The target was an RloB domain-containing protein from Nocardia camponoti: MRRNRELDRNSRRGRSESPRLLIFTEDKYAGRSYFLGLKNQLRARGIDLGAEHGEPLNLVRSAVAKRDLAKRDPHTRYDEVWCVIDVEAPVPHPSLEDALTLARQQRVSVAIANPCFELWLYQHFEQVNGYRTSKHMAKALEELGRCNGYCVGHKDIQYSDFAPLVPKAVEHATALHSCVEANRHTNPWTDIHLLVQRIRAEHGCG

The starting design was a 75-residue minibinder: PRPGEELLLQVTIGPYQYFLERYRPGPIIAVYVDQKGQPEQRHEYDLRDPDDAEEVEEIKRRMRIYQRREREAAQ

A model of the two together, with the target as the first chain:
């Protein structure tokens, strides 16, 4: 088996190798499925997905706990830890600012979608202009009809529907940063494309 | 407020103000966001729809949490 023949962590950790990333997502369906699909497409052995999901503050706490447990062994420690977090609209989740403060204090990176992850998914197909609620984005993605199996009642996806369109999604997300005042409080806005690009740049070899 | 509208809750979150308003005498509640430099964003809920009613209750719960934080920070 090719995985059994890979140079082990002793050798890899001591050389110029792909960084080990730990990624937590708020939901166990679309968000997890997207990054799992990306990991599998790239054969990115250095990416692990967190097992816990939930509201922003608990998500960051879970990420910190997993990182701290893993760093007891130089061969399992993570170089970067990421949480993918929805702002939510119309009213943000009350734990959001505490989550962002904790992430900053604990050096956990955050990828934001305002209002929600469905914005990033939708941007694979079309740009979003103007304010959207989280409910509107989920409904719009369902109504778009391009996401095999996705509906408001079952919010999961198949990464293969998105994989060839990642460059378009990056372009759409980048365009939302063109205003100097645009930031995580802006709706719509996302920097998930930066995490995706980092993964592709660091793990994009066979 | 527009004629027939009653302001129920108002909070500031980050750089934006959020308003929950009831249109009288009907079952319509609107949430809108005053986003500086952007057109007013308005979303209406019909309380006759159980899904909308549930969403409005969550919005109220969140706005009340933020209001409490504003009062506590002012003290």
């Amino acid at each position: 088996m090719r995985r059994n023949r890979e140079l082990d962590r002793n050798s890899r950790r001591g050389r110029s190798e792909s960084p080990r990333l730990l990624i937590f997502t708020e939901d166990k369906y679309a968000g997890r499925s997207y990054f799992l699909g990306l990991k599998n497409q790239l054969r990115a052995r250095g990416i692990d997905l967190g097992a816990e999901h939930g509201e922003p503050l608990n998500l960051v706490r879970s990420a910190v706990a997993k990182r701290d447990l893993a760093k007891r062994d130089p061969h399992t420690r993570y170089d970067e830890v990421w949480c993918v977090i929805d702002v939510e609209a119309p009213v943000p989740h009350p734990s959001l600012e505490d989550a962002l403060t904790l992430a900053r204090q604990q050096r956990v990176s955050v990828a934001i979608a305002n209002p929600c992850f469905e914005l990033w998914l939708y941007q694979h197909f079309e740009q979003v202009n103007g304010y959207r609620t989280s409910k509107h984005m989920a409904k719009a993605l369902e109504e778009l009809g391009r996401c095999n199996g996705y509906c408001v009642g079952h919010k999961d996806i198949q990464y293969s529907d998105f994989a060839p369109l990642v460059p378009k999604a990056v372009e759409h997300a980048t365009a939302l940063h063109s205003c100097v005042e645009a930031n995580r409080h802006t709706n719509p806005w996302t920097d998930i494309h930066l995490l995706v690009q980092r993964i592709r740049a660091e793990h994009g070899c066979g | 407020p527009r004629p027939g509208e009653e302001l129920l809750l108002q909070v500031t979150i980050g750089p934006y103000q959020y308003f929950l308003e009831r249109y009288r005498p009907g079952p319509i509640i609107a949430v809108y966001v005053d986003q500086k430099g952007q057109p007013e964003q308005r979303h209406e809920y019909d309380l006759r729809d159980p899904d909308d009613a549930e969403e409005v209750e969550e919005i109220k719960r969140r706005m009340r949490i933020y209001q409490r934080r504003e009062r506590e920070a002012a003290q």

The site consisted mostly of target loops. The stretch from Glu88 to Pro94, rich in proline, lay against the binder's helix and part of its sheet. Tyr131 and Thr133 met the later binder strands, and His185 met a binder loop. Every target residue named here is numbered above 80, so lower numbers always belong to the binder.

All structures and binding outcomes below were computed, and none was measured. Each variant was built on and compared with the parent, meaning the best design up to that point.

## Variant 1: p.Glu55Asp

Glu55, in the binder's helix, only grazed the target's Pro90 and Lys135. The predicted effect of shortening it to aspartate was neutral. Asp55 lay against Lys135 and formed a salt bridge with it, but exposed ion pairs often gain little over contact with water, which may explain why the parent stayed in place.

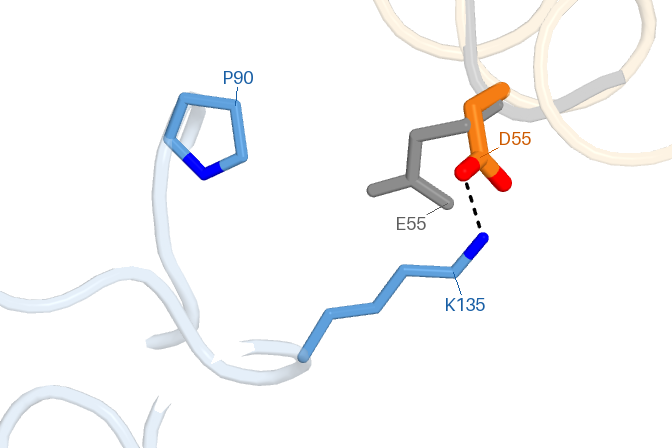
The p.Glu55Asp substitution near Pro90 and Lys135, with the old side chain gray, the new one orange and target residues blue. Here and below, any dashes link polar atoms that lie close in one sampled model; some don't hold up in repeat predictions, and the text doesn't count them.

## Variant 2: p.Arg62Tyr

The helix residue Arg62 made a salt bridge with the target's Glu88, hydrogen-bonded to the Val91 backbone, and rested on Val91, His93 and Pro94. With tyrosine there, modelled binding was judged equivalent, and arginine stayed. Tyr62 hydrogen-bonded to Glu88 and covered Val91 through Pro94, while the binder's Pro15 lost touch with His185. Broader packing perhaps offset the lost charge pairing.

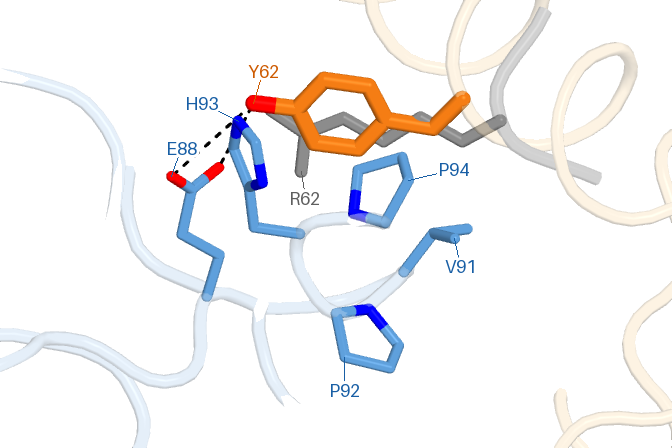
The p.Arg62Tyr substitution with the target's Glu88 and Val91 through Pro94.

## Variant 3: p.His43Tyr

His43, on the binder's fourth strand, touched only Thr133. Per the model, tyrosine probably boosted affinity, and this variant became the parent. The larger ring reached both Tyr131 and Thr133. Elsewhere, the binder's Tyr16 left His185 for Tyr131 and a hydrogen bond to the Asn187 backbone, while Tyr18 traded packing on Pro92 for a bond to the Pro90 backbone. Extra aromatic contact was a plausible cause, though these shifts may have contributed.

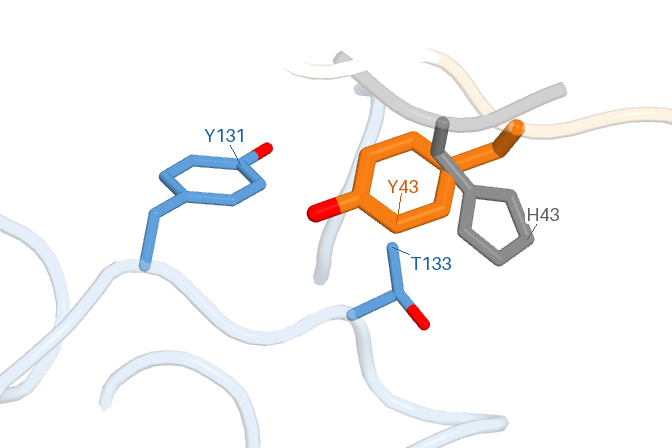
The p.His43Tyr substitution beside the target's Tyr131 and Thr133.

## Variant 4: p.Tyr16His and p.Tyr66His

The loop residue Tyr16 lay against Tyr131, Thr186 and Asn187 and bonded to the Asn187 backbone. Tyr66, in the helix, covered Val91 and Pro94 and bonded to the backbone of Pro92 and His93. After both became histidine, predicted binding was greatly reduced.

His16 made only a backbone hydrogen bond to His185. His66 lost Val91 and His93, and Arg62 lost its salt bridge. The smaller, more polar rings seemed unable to fill the tyrosines' roles, although this variant could not divide the cost between them.

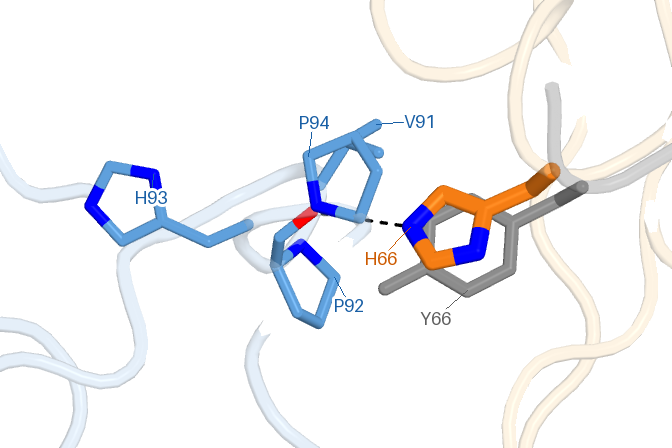
The p.Tyr66His substitution against the target's Val91, Pro92, His93 and Pro94.

## Variant 5: p.Pro15Lys

Pro15 sat in the binder's loop, resting on the target's His185. I'd call lysine here a predicted loser against this parent. Lys15 merely brushed Thr186, so a contact was given up with little in return. Removing proline may also have loosened the loop.

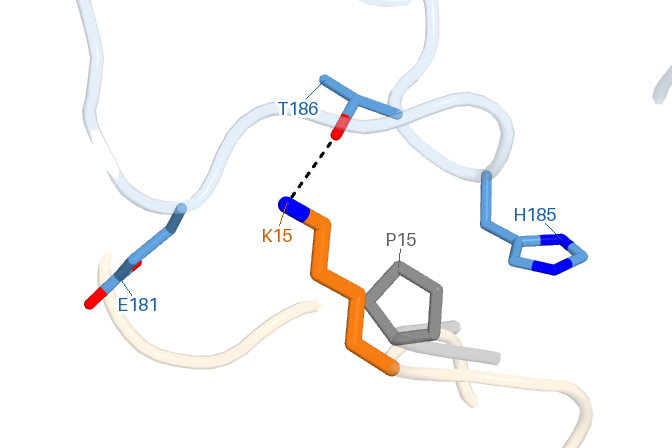
The p.Pro15Lys substitution near the target's Glu181, His185 and Thr186.

## Variant 6: p.Tyr16His

This time Tyr16, with its contacts to Tyr131, Thr186 and Asn187, was changed alone. The computed effect on binding was a reduction. His16 again bonded to the His185 backbone without the old packing, and the binder's Gln35 picked up a bond to Asn187. Lost ring surface was a likely cause. Since the drop was smaller than in variant 4, p.Tyr66His appeared to have added its own cost there.

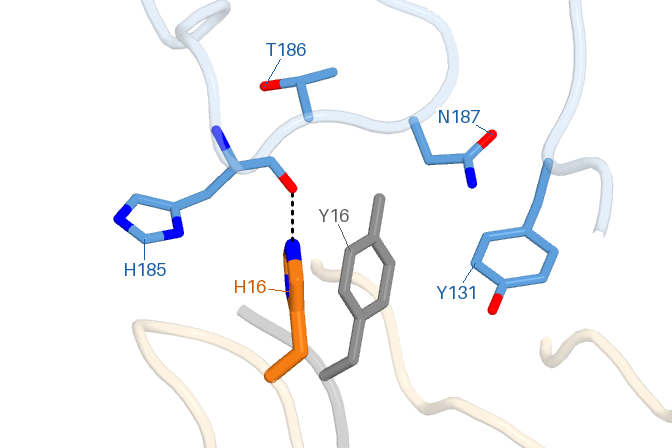
The p.Tyr16His substitution among the target's Tyr131, His185, Thr186 and Asn187.

## Variant 7: p.Tyr16His, p.Tyr66His and p.Arg69Lys

The histidine pair again replaced Tyr16, beside Asn187, and Tyr66, over the target's proline-rich loop. Lysine also replaced the helix residue Arg69, which leaned on Pro94 and bonded to its backbone. Modelled binding was judged far worse. Lys69 kept that bond and found a salt bridge with Asp98, but the histidines lost the same contacts as in variant 4. The new ion pair evidently could not make up for them.

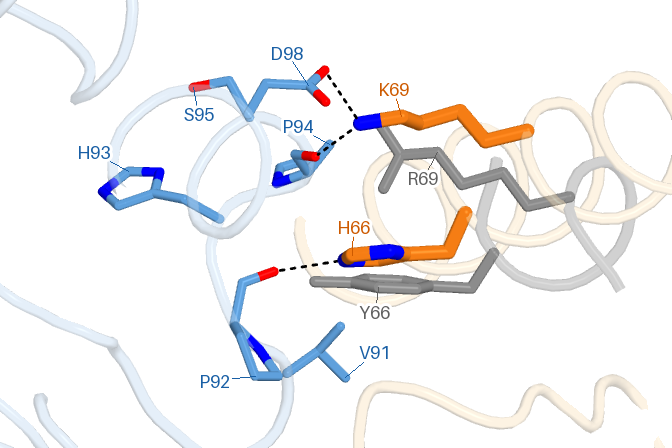
The p.Tyr66His and p.Arg69Lys substitutions with the target's Val91 through Ser95 and Asp98.

## Variant 8: p.Tyr16His and p.Gln17Arg

Here the replacement of Tyr16, the binder's link to Tyr131 and Asn187, came with a change at Gln17, a second-strand residue with no lasting target contact. The model suggested that the pair probably lowered affinity. Arg17 found no steady partner, while His16 kept the Tyr131 and Asn187 packing and even the backbone bond. Losing that bond therefore could not be the whole explanation for histidine's poor showing, and ring size or polarity may have mattered too.

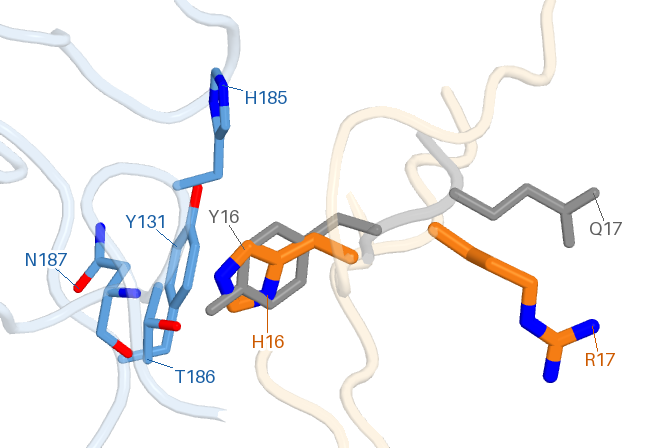
The p.Tyr16His and p.Gln17Arg substitutions, shown with the target's Tyr131 and His185 through Asn187.

## Variant 9: p.Tyr43Trp and p.Arg69Lys

Tyr43 lay across Tyr131 and Thr133, and Arg69 both touched and hydrogen-bonded to Pro94. Following their replacement, predicted binding was reduced. Trp43 reached the same two residues despite its bulk. Lys69 kept the bond but lost the packing, and Glu55 gained a salt bridge with Lys135. Either substitution could have been responsible.

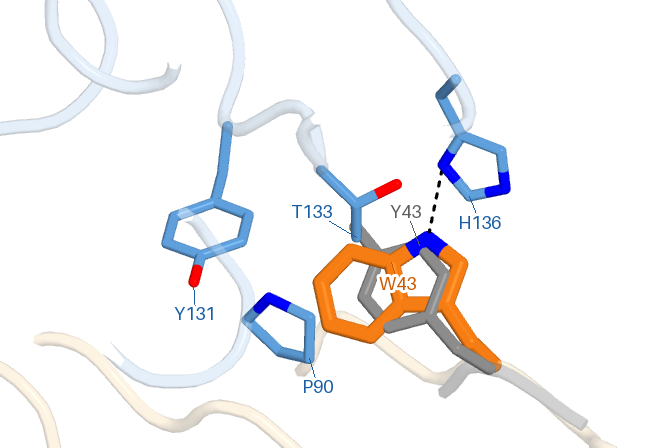
The p.Tyr43Trp substitution with the target's Pro90, Tyr131, Thr133 and His136.

## Variant 10: p.Gln17Arg and p.Tyr18Leu

On the second strand, Gln17 had no regular partner, while Tyr18 touched Pro90 and Val91 and bonded to the Pro90 backbone. I'd call this pair a predicted winner, and both substitutions entered the parent.

Arg17 still made no steady contact, and Leu18 touched only Pro90. However, Arg62 and Tyr66 now packed against Pro92, and Tyr43 reached His136. The smaller leucine may have let the binder settle closer, though neither change was tested alone.

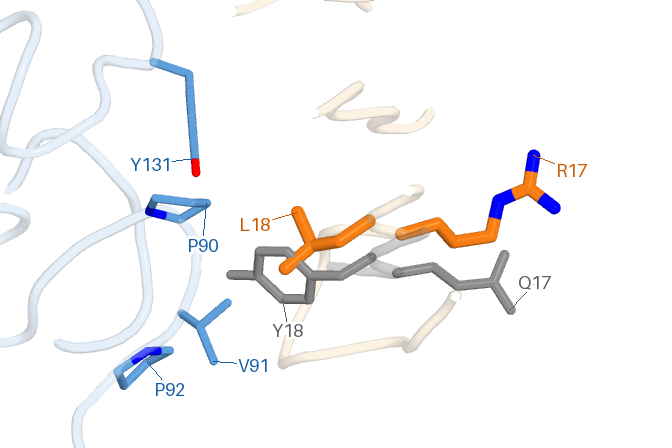
The p.Tyr18Leu and p.Gln17Arg substitutions, shown with the target's Pro90, Val91, Pro92 and Tyr131.

## Variant 11: p.Ile65Tyr

Ile65 was one of several helix residues resting on the target's Pro94. The computed effect of tyrosine was neutral, so isoleucine stayed. Tyr65 also sat on Pro94, but Tyr66 and Arg69 lost their contacts with it. The large ring seemed to take over from its neighbors without adding anything overall.

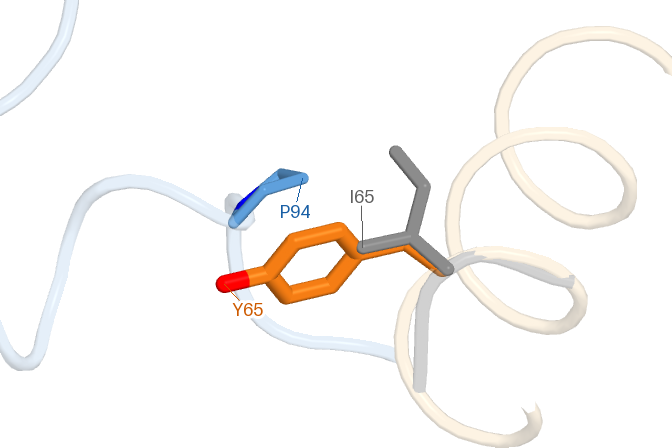
The p.Ile65Tyr substitution beside the target's Pro94.

## Variant 12: p.Glu55Met

In this parent, Glu55 made only glancing contact with Lys135. The methionine variant was judged far worse in predicted binding. The model could not place it on the target with confidence, so there were no reliable contacts to explain the drop. Because aspartate had been tolerated earlier, a negative charge near Lys135 may have mattered more than the faint contact suggested.

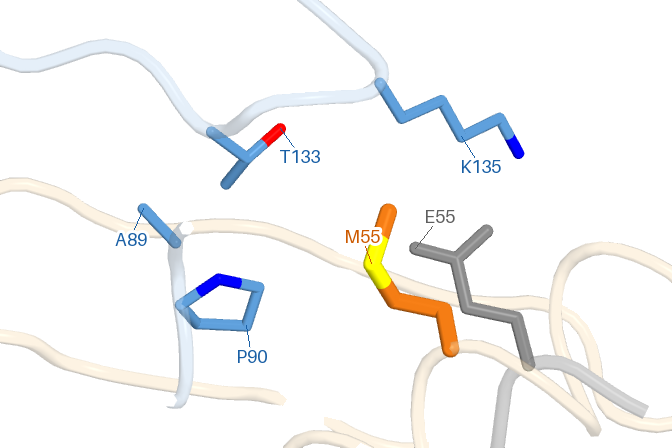
The p.Glu55Met variant overlaid on the parent's pose, with the target's Ala89, Pro90, Thr133 and Lys135.

## Variant 13: p.Tyr16His, p.Tyr43Phe and p.Tyr66His

Three binder tyrosines were replaced together. Tyr16 contacted Tyr131 and Asn187, and Tyr66 gripped Val91 through Pro94. Tyr43 touched Tyr131, Thr133 and His136 and bonded to the Tyr131 backbone. Per the model, the combination probably lowered affinity sharply.

His16 hardly reached the target, Phe43 lost the hydrogen bond and His136, and His66 held only Pro92 and Pro94. Thinning three parts of the interface at once was the likely reason.

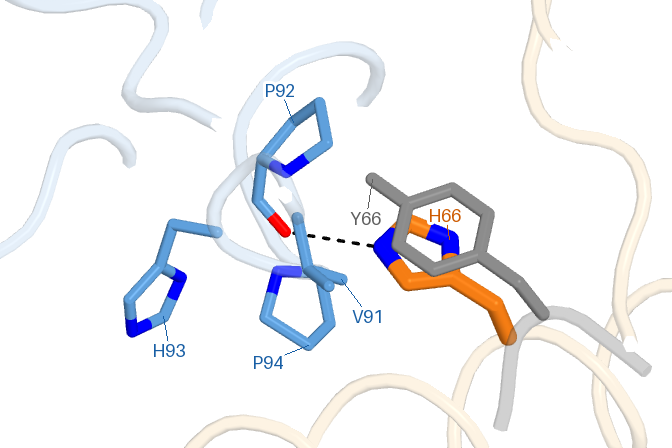
The p.Tyr66His substitution in this variant, with the target's Val91 through Pro94.

## Variant 14: p.Tyr16Arg, p.Tyr43Phe and p.Ile65Met

Tyr16 and Tyr43, both in contact with Tyr131, were changed along with Ile65, which lay on Pro94. Afterward, modelled binding was greatly reduced. Met65 kept its Pro94 contact, but Arg16 only skimmed Tyr131 and His185. Phe43, lacking a hydroxyl, again lost the backbone bond and His136. The contacts pointed toward positions 16 and 43 without separating their effects.

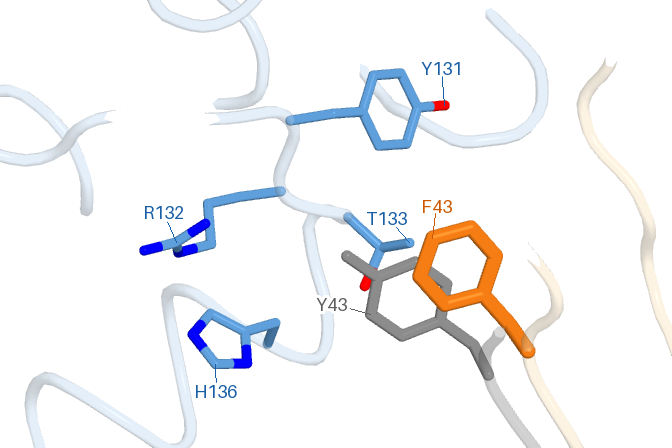
The p.Tyr43Phe substitution with the target's Tyr131, Arg132, Thr133 and His136.

## Variant 15: p.Pro15Lys, p.Arg22Leu and p.Gln41Leu

Pro15 by now scarcely touched His185. Neither Arg22, on the second strand, nor Gln41, on the fourth, had a steady target contact. I'd call the trio a predicted winner, and all three substitutions were carried forward.

Lys15 lay against Glu97 and His185, Leu41 met Tyr131, and Leu22 stayed clear of the target. Tyr16 gave up Tyr131 and its Asn187 bond for Val87, Pro92 and Leu96, while Ile13 left Pro92. This new nonpolar packing may have driven the gain, but no single substitution could be credited. Lysine at 15 had hurt predicted binding when tried alone in an earlier parent, so its value probably depended on its surroundings.

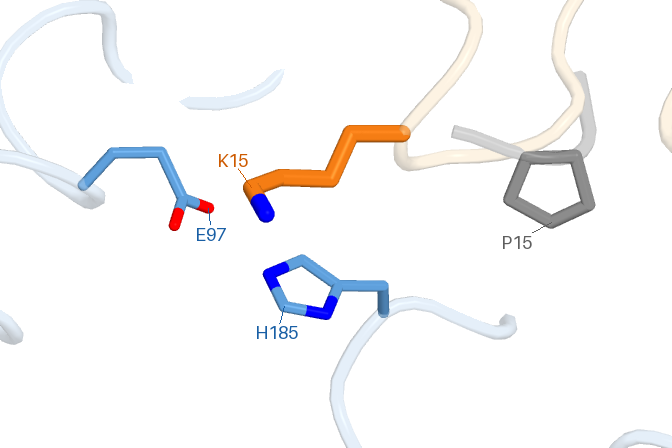
The p.Pro15Lys substitution with the target's Glu97 and His185, the old binder overlaid on the new pose.

## The final design

Variant 15 was the best design overall: PRPGEELLLQVTIGKYRLFLELYRPGPIIAVYVDQKGQPELRYEYDLRDPDDAEEVEEIKRRMRIYQRREREAAQ

It carried p.Pro15Lys, p.Gln17Arg, p.Tyr18Leu, p.Arg22Leu, p.Gln41Leu and p.His43Tyr. Its predicted binding was far better than the starting design's, and its interface was modelled with confidence. In that final model, Arg17 formed a salt bridge with the target's Glu181, and the binder's Asp52 formed one with Lys135.

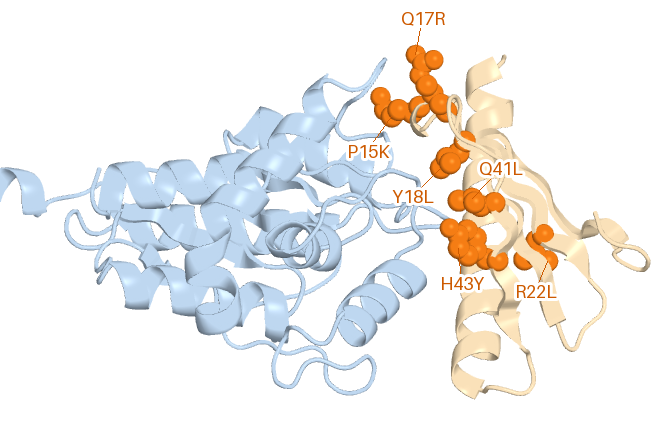
The final complex, with the target pale blue, the binder pale orange and side chains that differ from the start as orange spheres.

## What this target wanted

The predictions favored nonpolar cover for the target's Pro90 to Pro94 loop, combined with hydrogen bonds to its backbone. The binder's Tyr66 supplied both, supported by Leu18, Leu20, Val31, Ile59, Ile65 and Arg69. Position 62 accepted arginine or tyrosine, each able to cover the loop and engage Glu88.

Around the target's Tyr131, the predictions favored tyrosine at 43, with Val33 and Leu41 alongside and Gln35 and Gln38 bonding to nearby backbone. Tyrosine was also preferred at 16, where it ended up against Val87, Pro92, Leu96 and His185 and hydrogen-bonded to Glu97.

The clearest things to avoid were histidine at 16, especially together with histidine at 66, and methionine in place of the acidic residue at 55. Phenylalanine and tryptophan at 43 appeared only in combinations predicted to bind worse. Extra bulk at 65 brought no computed gain, and new salt bridges did not make up for lost tyrosine contacts.